# A minibinder interface on bacterial chorismate mutase

The starting design was a 77-residue minibinder that laid its second and third helices against a mostly helical surface of a bacterial chorismate mutase. All structures and effects on binding described here came from computational prediction, not from laboratory measurement.

Target sequence: MTSAKPPEQCETMLEVRAGVDATDRELVALLVRRFGYMDAAARIKADRGAVRDEARKAEVLNNVARAAEEAGLDAKRIRAVWNELVEQSIAHELERWDEGHA

Starting design: SSAAGRAAANAVRGRYEALLQRARDNGIDETTRQNLQYVIDYIEEHKDDPDIMEKLIPLREEADYIQKDIDEDIAAQ

A model of the two together, with the target as the first chain:
Amino acid sequence: MTSAKPPEQCETMLEVRAGVDATDRELVALLVRRFGYMDAAARIKADRGAVRDEARKAEVLNNVARAAEEAGLDAKRIRAVWNELVEQSIAHELERWDEGHA
Amino acid sequence: SSAAGRAAANAVRGRYEALLQRARDNGIDETTRQNLQYVIDYIEEHKDDPDIMEKLIPLREEADYIQKDIDEDIAAQ
């Protein structure tokens, strides 16, 4: 999948951009799998109101904050990224829920 | 008991309401304020649930993160 240079070996912006673009393709593939779980959740949840679960959202954000700290990433920035991901995931799950329970 | 759960839920909701007011008073962004409101609404909806005490655990931890973020943002102004 990726043949780009590791970040520490990049010497040109062309190499950096190629590495970022390859990494983004990997990230999108993981997002496909993650949104697949939202599709599954939409099938399982009996009530539309159960889709937005703020206790679970908090748990997810707390987990990624800890993982970011352990990995040497800025936890505040990672929480912000995951907040948007989770909100988009909730919106997607609501759409799927509505389609499957119409 | 449901009385203990309701009391705990009210305390956590109060903390989130205070964070929301602090965010408003200091011009903190719309996304942060909306996230706080979602939690406030959630606690009101679920305060009588048999598992409310378990639900409050991650919400307390999240409040710590949000408070830190707001305090850092205010200090940077």

On binder helix 2, Asn35 hydrogen-bonded to target Lys57 and Asn83, while Tyr38 and Tyr42 covered the target stretch from Arg52 to Ala55. Binder helix 3 crossed target Ala55, Ala58 and Asn62, and its Glu61, Asp69 and Asp73 formed salt bridges with target Arg66, Arg79 and Lys76, respectively. Each candidate was made by changing the best binder so far, called the reference, and was compared with it.

## The two ends of the interface

The p.Asp69Asn candidate had a lower predicted affinity than the starting design. The neutral amide still lay against target Lys76 but gave up the salt bridge to target Arg79. Binder Glu62 picked up that arginine, apparently without making good the loss.

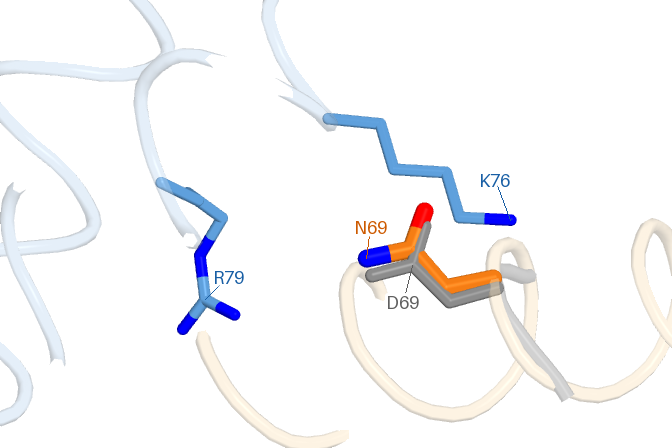
Binder p.Asp69Asn beside target Lys76 and Arg79, with the old side chain in gray, the new one in orange and target residues in blue. Here and below, any dashes link polar atoms that lie close in one sampled model; the text follows the consensus of the predictions, so the two can differ.

For p.Tyr38His, the prediction was enhanced binding, and this candidate became the reference. Histidine rested against target Arg52 and Glu54 just as tyrosine had, so the contacts did not explain the gain. A less hydrophobic side chain may have suited these charged surroundings.

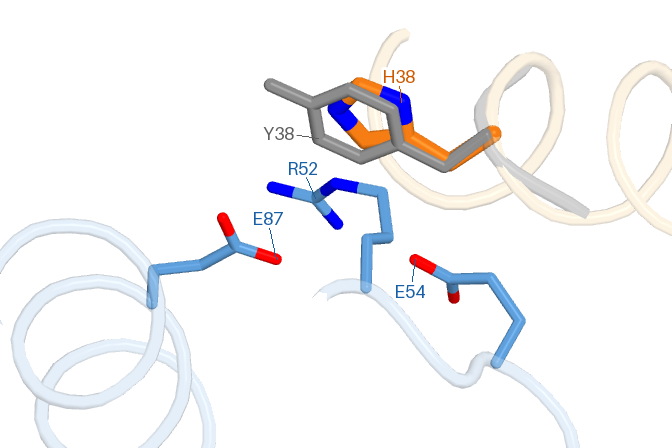
Binder p.Tyr38His with target Arg52, Glu54 and Glu87.

The change p.His38Arg left modelled binding about as it was, and His38 was retained. Arginine kept the contact with target Glu54 and added a salt bridge to target Glu87, but brought its positive charge near target Arg52 and Lys57. Attraction and repulsion plausibly cancelled.

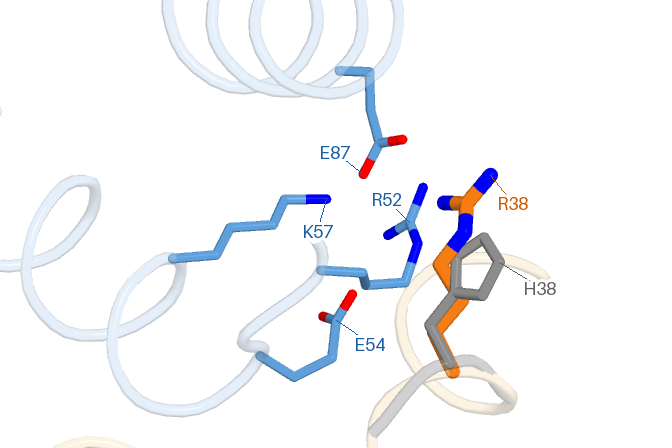
Binder p.His38Arg among target Arg52, Glu54, Lys57 and Glu87.

With p.Glu72Phe swapped in, the design ended up a weaker predicted binder. Both side chains on helix 3 only grazed target Lys76, so no specific lost contact accounted for this. Replacing an acid near a basic patch with a hydrophobic ring may have cost some longer-range attraction.

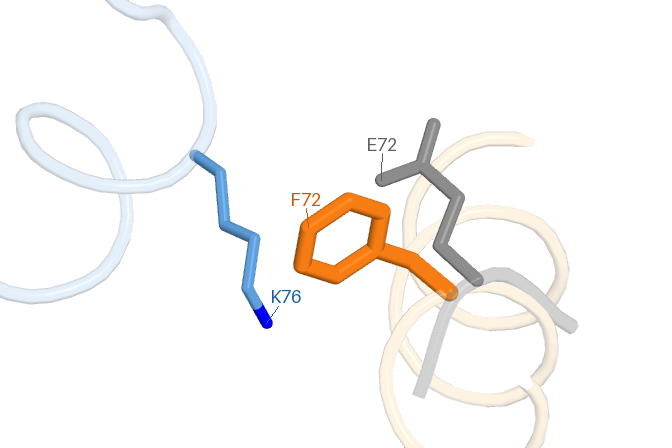
Binder p.Glu72Phe near target Lys76.

## Around target Asn62 and Asn83

The computed affinity of the candidate combining p.Pro58Lys and p.Glu61Tyr was far lower than that of the reference. Lysine formed a salt bridge with target Glu59 but lost proline's contact with target Ala58 and the backbone hydrogen bond to target Asn62. Tyrosine kept neither of glutamate's polar links, to target Asn62 and Arg66, and the bridge from binder Asp69 to target Arg79 also disappeared. The new charge pair seemed a poor exchange for these losses.

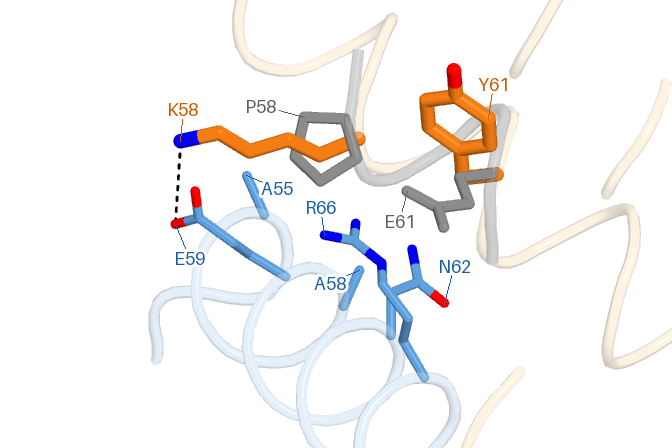
Binder p.Pro58Lys and p.Glu61Tyr with target Ala55, Ala58, Glu59, Asn62 and Arg66.

Next came p.Thr31Ile on helix 2, for which the prediction was reduced binding. Threonine and isoleucine each made only marginal contact with target Asn83, leaving the result unexplained by the interface.

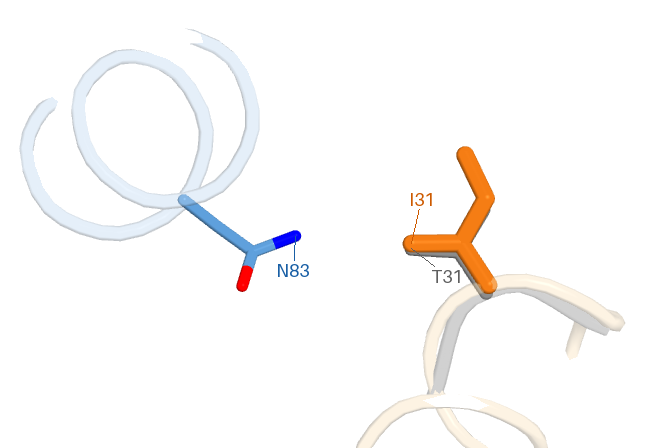
Binder p.Thr31Ile near target Asn83.

On its own, p.Glu61Tyr weakened predicted binding. The hydrogen bond to target Asn62 and the salt bridge to target Arg66 gave way to a glancing contact with the asparagine. Binder Pro58 and Tyr65 also lost their links to Asn62, and binder Asp69 its bridge to target Arg79, suggesting that Glu61 helped seat the helix. The drop was smaller than for the earlier pair, implying that p.Pro58Lys had added harm there.

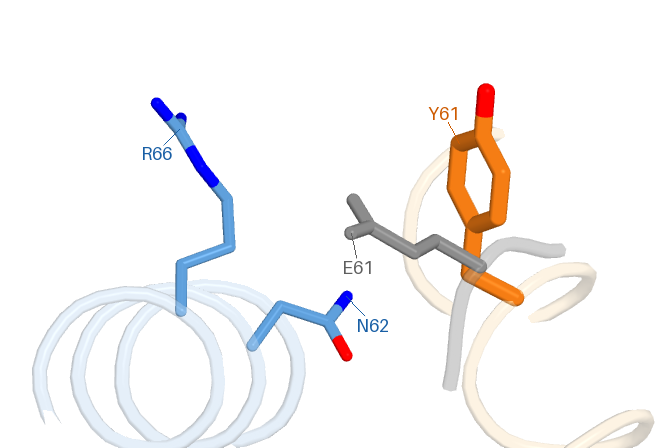
Binder p.Glu61Tyr facing target Asn62 and Arg66.

With p.Glu62Tyr in place, the design was expected to bind much like the reference, and the change was not kept. The ring preserved the contact with target Ala58 and also reached target Leu61. There appeared to be room for a larger, uncharged residue, but little reward for the extra packing.

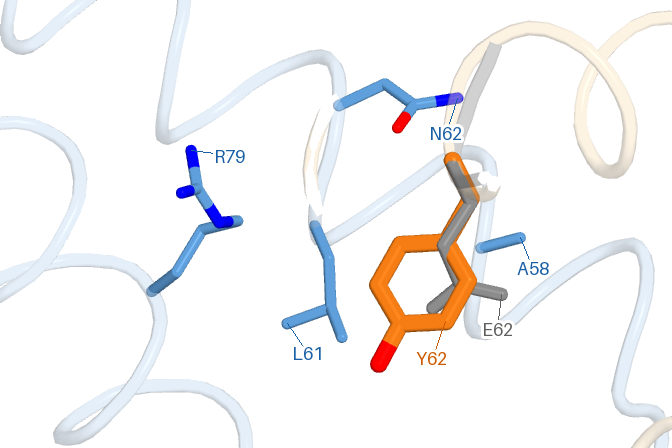
Binder p.Glu62Tyr with target Ala58, Leu61, Asn62 and Arg79.

For p.Glu61Lys together with p.Asp69Thr, modelled affinity was lower than for the reference. Lysine still touched target Asn62, without the hydrogen bond, and threonine only brushed target Lys76. The salt bridges to target Arg66 and Arg79 were gone, and binder Pro58 and Tyr65 lost contacts too. Removing acids opposite arginines was a likely cause, though the share of each change was unresolved.

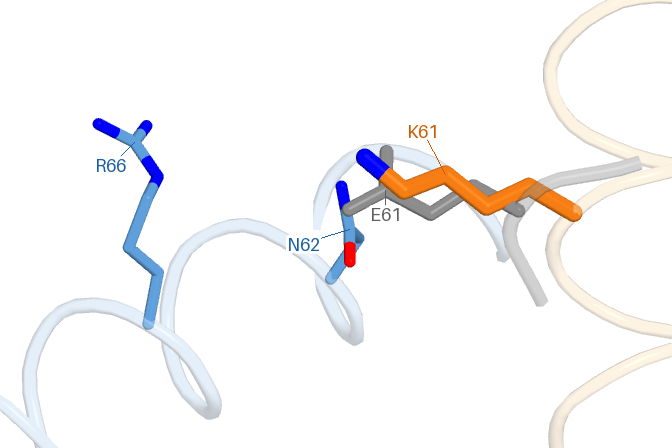
Binder p.Glu61Lys beside target Asn62 and Arg66.

The pairing of p.Glu62Thr and p.Ile66Val drew a prediction of reduced binding. Threonine traded packing against target Ala58 for a hydrogen bond to target Asn62, while valine, like isoleucine, scarcely reached target Arg79. Shortening both side chains may have loosened the fit, but neither change was examined alone.

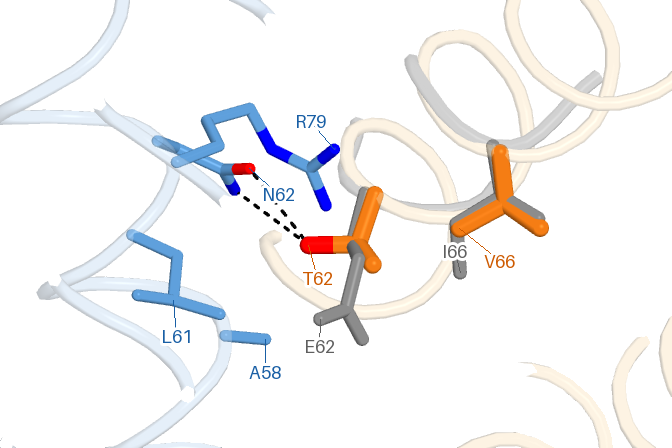
Binder p.Glu62Thr and p.Ile66Val with target Ala58, Leu61, Asn62 and Arg79.

## From the target's Asp53 loop to its Lys76–Arg79 patch

Together, p.Tyr42Arg and p.Asp69Asn greatly weakened predicted binding. In the reference, binder Tyr42 hydrogen-bonded to target Asp53 and lay across Asp53, Glu54 and Ala55, while binder Asp69 paired with target Arg79. The candidate could not be placed reliably on the target, so its contacts were unknown. Since p.Asp69Asn had already been unfavorable alone, disturbing both ends of the interface may have compounded the damage.

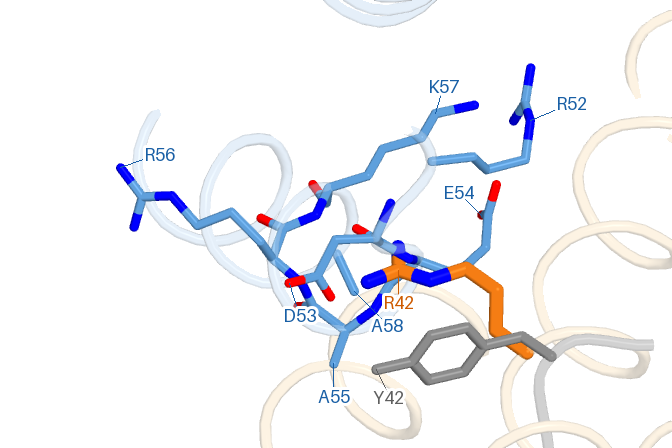
Binder p.Tyr42Arg, overlaid on the earlier design's pose, with target residues Arg52 through Ala58.

Swapping in p.Lys55Leu and p.Glu61Leu gave a weaker binder in the prediction. Binder Leu55 touched target Ala55 as lysine had. Binder Leu61 stayed against target Asn62 but could neither hydrogen-bond to it nor pair with target Arg66. That loss was the likelier cause, in line with the other replacements of Glu61, although it was not isolated here.

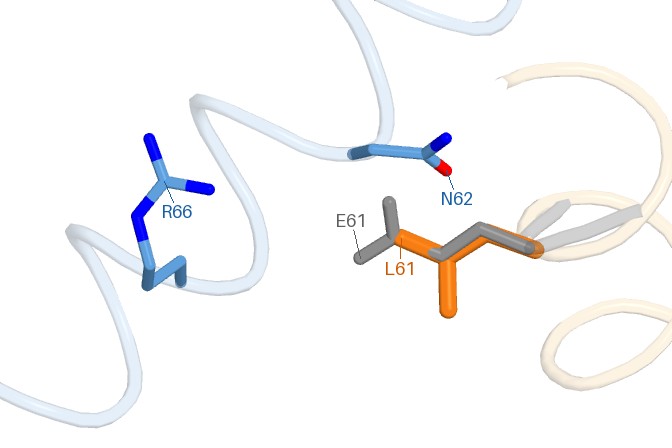
Binder p.Glu61Leu next to target Asn62 and Arg66.

The expected affinity of the p.Tyr42Asn candidate fell below that of the reference. Asparagine hydrogen-bonded to the target backbone at Arg52 and Glu54, and binder Val39 and Leu59 joined it against Glu54. However, tyrosine's hydrogen bond to target Asp53 and its packing over Asp53 and Ala55 were lost. The reach and breadth of the phenol ring seemed worth more than the new contacts.

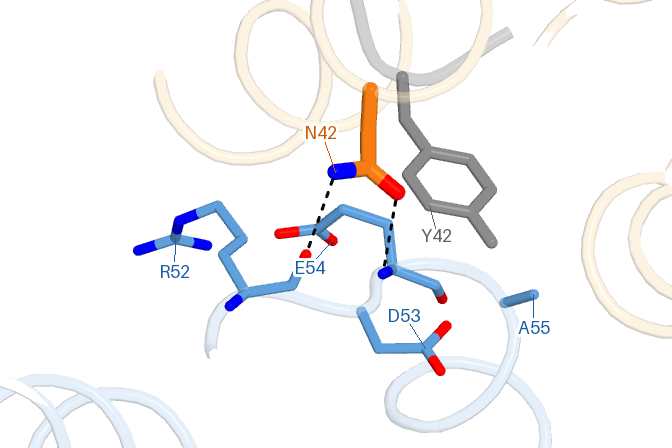
Binder p.Tyr42Asn with target Arg52, Asp53, Glu54 and Ala55.

When p.Asn35Gln was combined with p.Tyr42His, the computed outcome was reduced binding. The longer glutamine lost the hydrogen bonds to target Lys57 and Asn83 and merely skimmed that region. Histidine still covered target Asp53 and Glu54, but without the hydrogen bond to Asp53 or the contact with Ala55. Either change could have been responsible, as both kept related chemistry while altering its geometry.

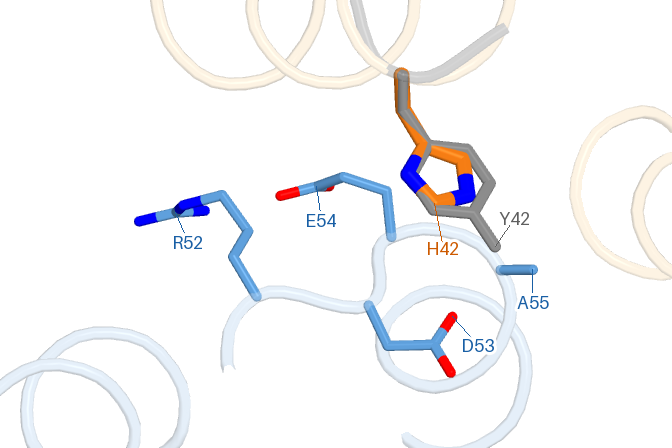
Binder p.Tyr42His against target Arg52, Asp53, Glu54 and Ala55.

The changes p.Glu62Asp and p.Tyr65Glu sharply weakened modelled binding. Aspartate stayed on target Ala58 and gained a salt bridge to target Arg79, while binder Asp69 lost its own. Binder Glu65 touched that arginine but lacked the ring's packing against target Asn62 and Ala65. Crowding acids around one arginine probably could not replace the aromatic surface.

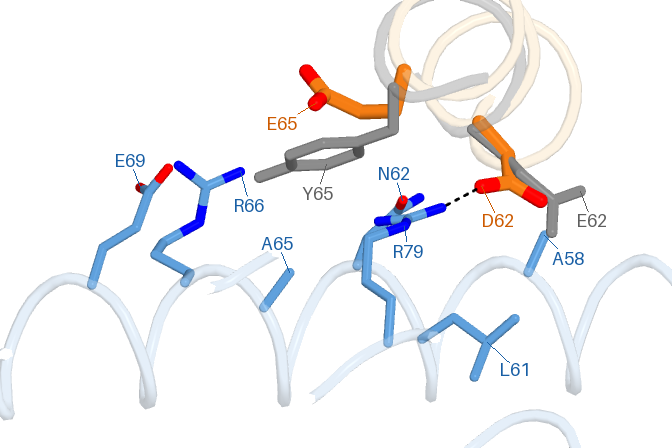
Binder p.Glu62Asp and p.Tyr65Glu with target Ala58, Leu61, Asn62, Ala65, Arg66, Glu69 and Arg79.

With p.Lys55Pro and p.Asp73Glu introduced, the design ended up a far weaker predicted binder. Proline hardly met target Ala55, glutamate failed to keep aspartate's bridge to target Lys76, and binder Tyr42 lost its hydrogen bond to target Asp53. Proline may have distorted helix 3, and the longer acid may have misplaced its charge, but the two effects could not be separated.

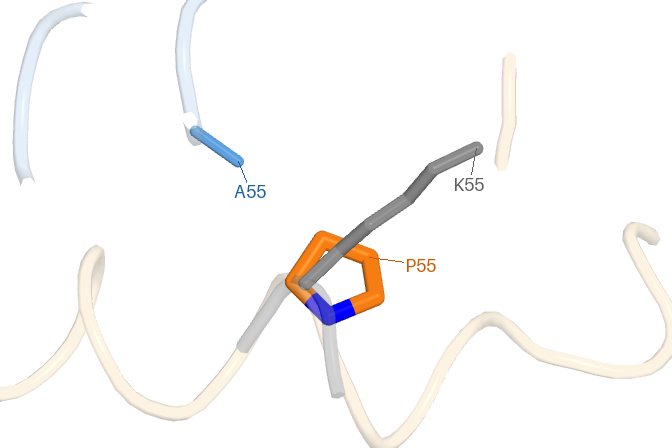
Binder p.Lys55Pro near target Ala55.

## Around target Ala58

The candidate carrying p.Arg24Lys and p.Glu62Gln had a higher predicted affinity than the reference and replaced it. Binder position 24, on helix 1, made no lasting target contact with either side chain, and glutamine sat against target Ala58 as glutamate had. These contacts did not explain the gain. Removing a charge from the acid-rich helix 3 may have helped, but neither change could be credited individually.

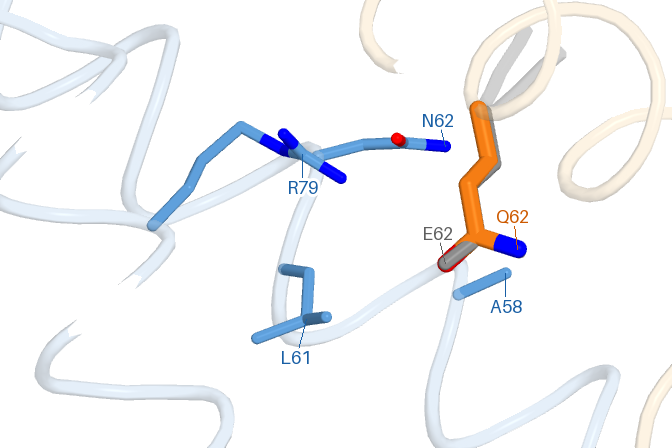
Binder p.Glu62Gln with target Ala58, Leu61, Asn62 and Arg79.

For p.Pro58Trp, the prediction was greatly reduced binding. Tryptophan retained the contacts with target Ala58 and Glu59 and the backbone hydrogen bond to target Asn62, but lost target Ala55. That modest difference hardly explained so large a drop. Compact proline may have fitted against the target helix in a way that neither tryptophan nor the earlier lysine could.

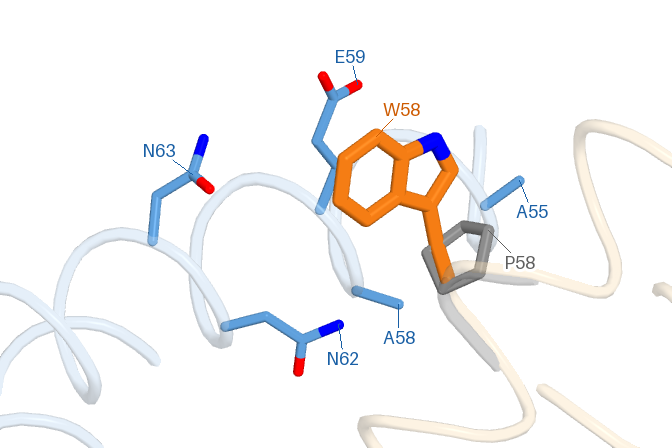
Binder p.Pro58Trp with target Ala55, Ala58, Glu59, Asn62 and Asn63.

In combination, p.Gln62Met and p.Asp73Tyr weakened computed binding by a wide margin. Methionine preserved the contact with target Ala58, whereas tyrosine lost the salt bridge to target Lys76 and found no stable partner. The missing bridge was the more visible explanation, although a contribution from methionine could not be excluded.

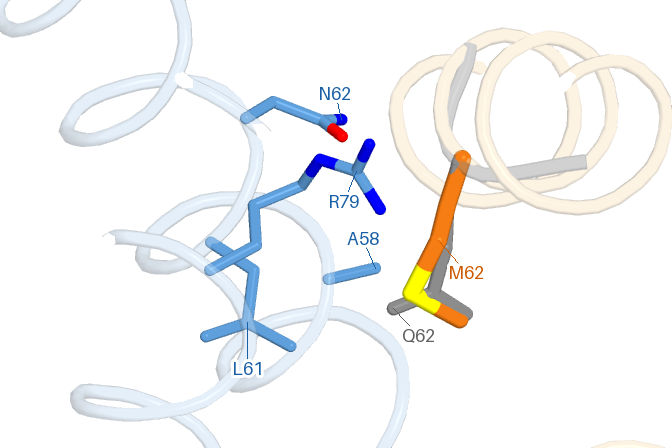
Binder p.Gln62Met with target Ala58, Leu61, Asn62 and Arg79.

## The whole interface

The best design carried p.Arg24Lys, p.Tyr38His and p.Glu62Gln and was predicted to bind far better than the starting design. Its confidently modelled interface preserved the original contacts and added a salt bridge from binder Glu72 to target Lys76.

Final design: SSAAGRAAANAVRGRYEALLQRAKDNGIDETTRQNLQHVIDYIEEHKDDPDIMEKLIPLREQADYIQKDIDEDIAAQ

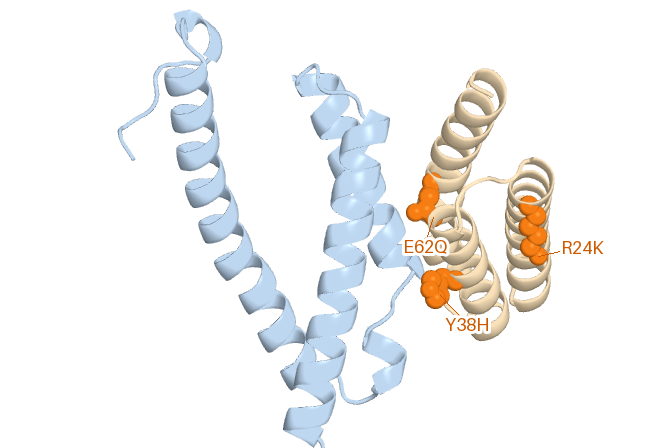
The final complex, with the target in pale blue, the binder in pale orange and side chains that differ from the start as orange spheres.

The predictions favored a row of acids on binder helix 3 facing the target's basic residues: Glu61 for target Arg66 and the nearby Asn62, Asp69 for target Arg79, and Glu72 and Asp73 for target Lys76. Alongside these, they favored compact Pro58 against the target's alanines and aromatic Tyr65 over target Asn62 and Ala65. On binder helix 2, they favored Tyr42 across target Asp53 to Ala55 and the short amide of Asn35 between target Lys57 and Asn83. The support for binder Asn35, Tyr65 and Asp73 came only from paired changes.

Binder positions 38 and 62 allowed more variety. Histidine was preferred to tyrosine at 38, with arginine about equal to histidine, and position 62 accepted tyrosine or, together with Lys24, glutamine. The predictions argued against removing the salt-bridging acids, enlarging Pro58, replacing Tyr42, or putting hydrophobic residues at the peripheral binder positions 31 and 72. New hydrogen bonds and salt bridges brought no predicted gain when they came at the cost of existing packing.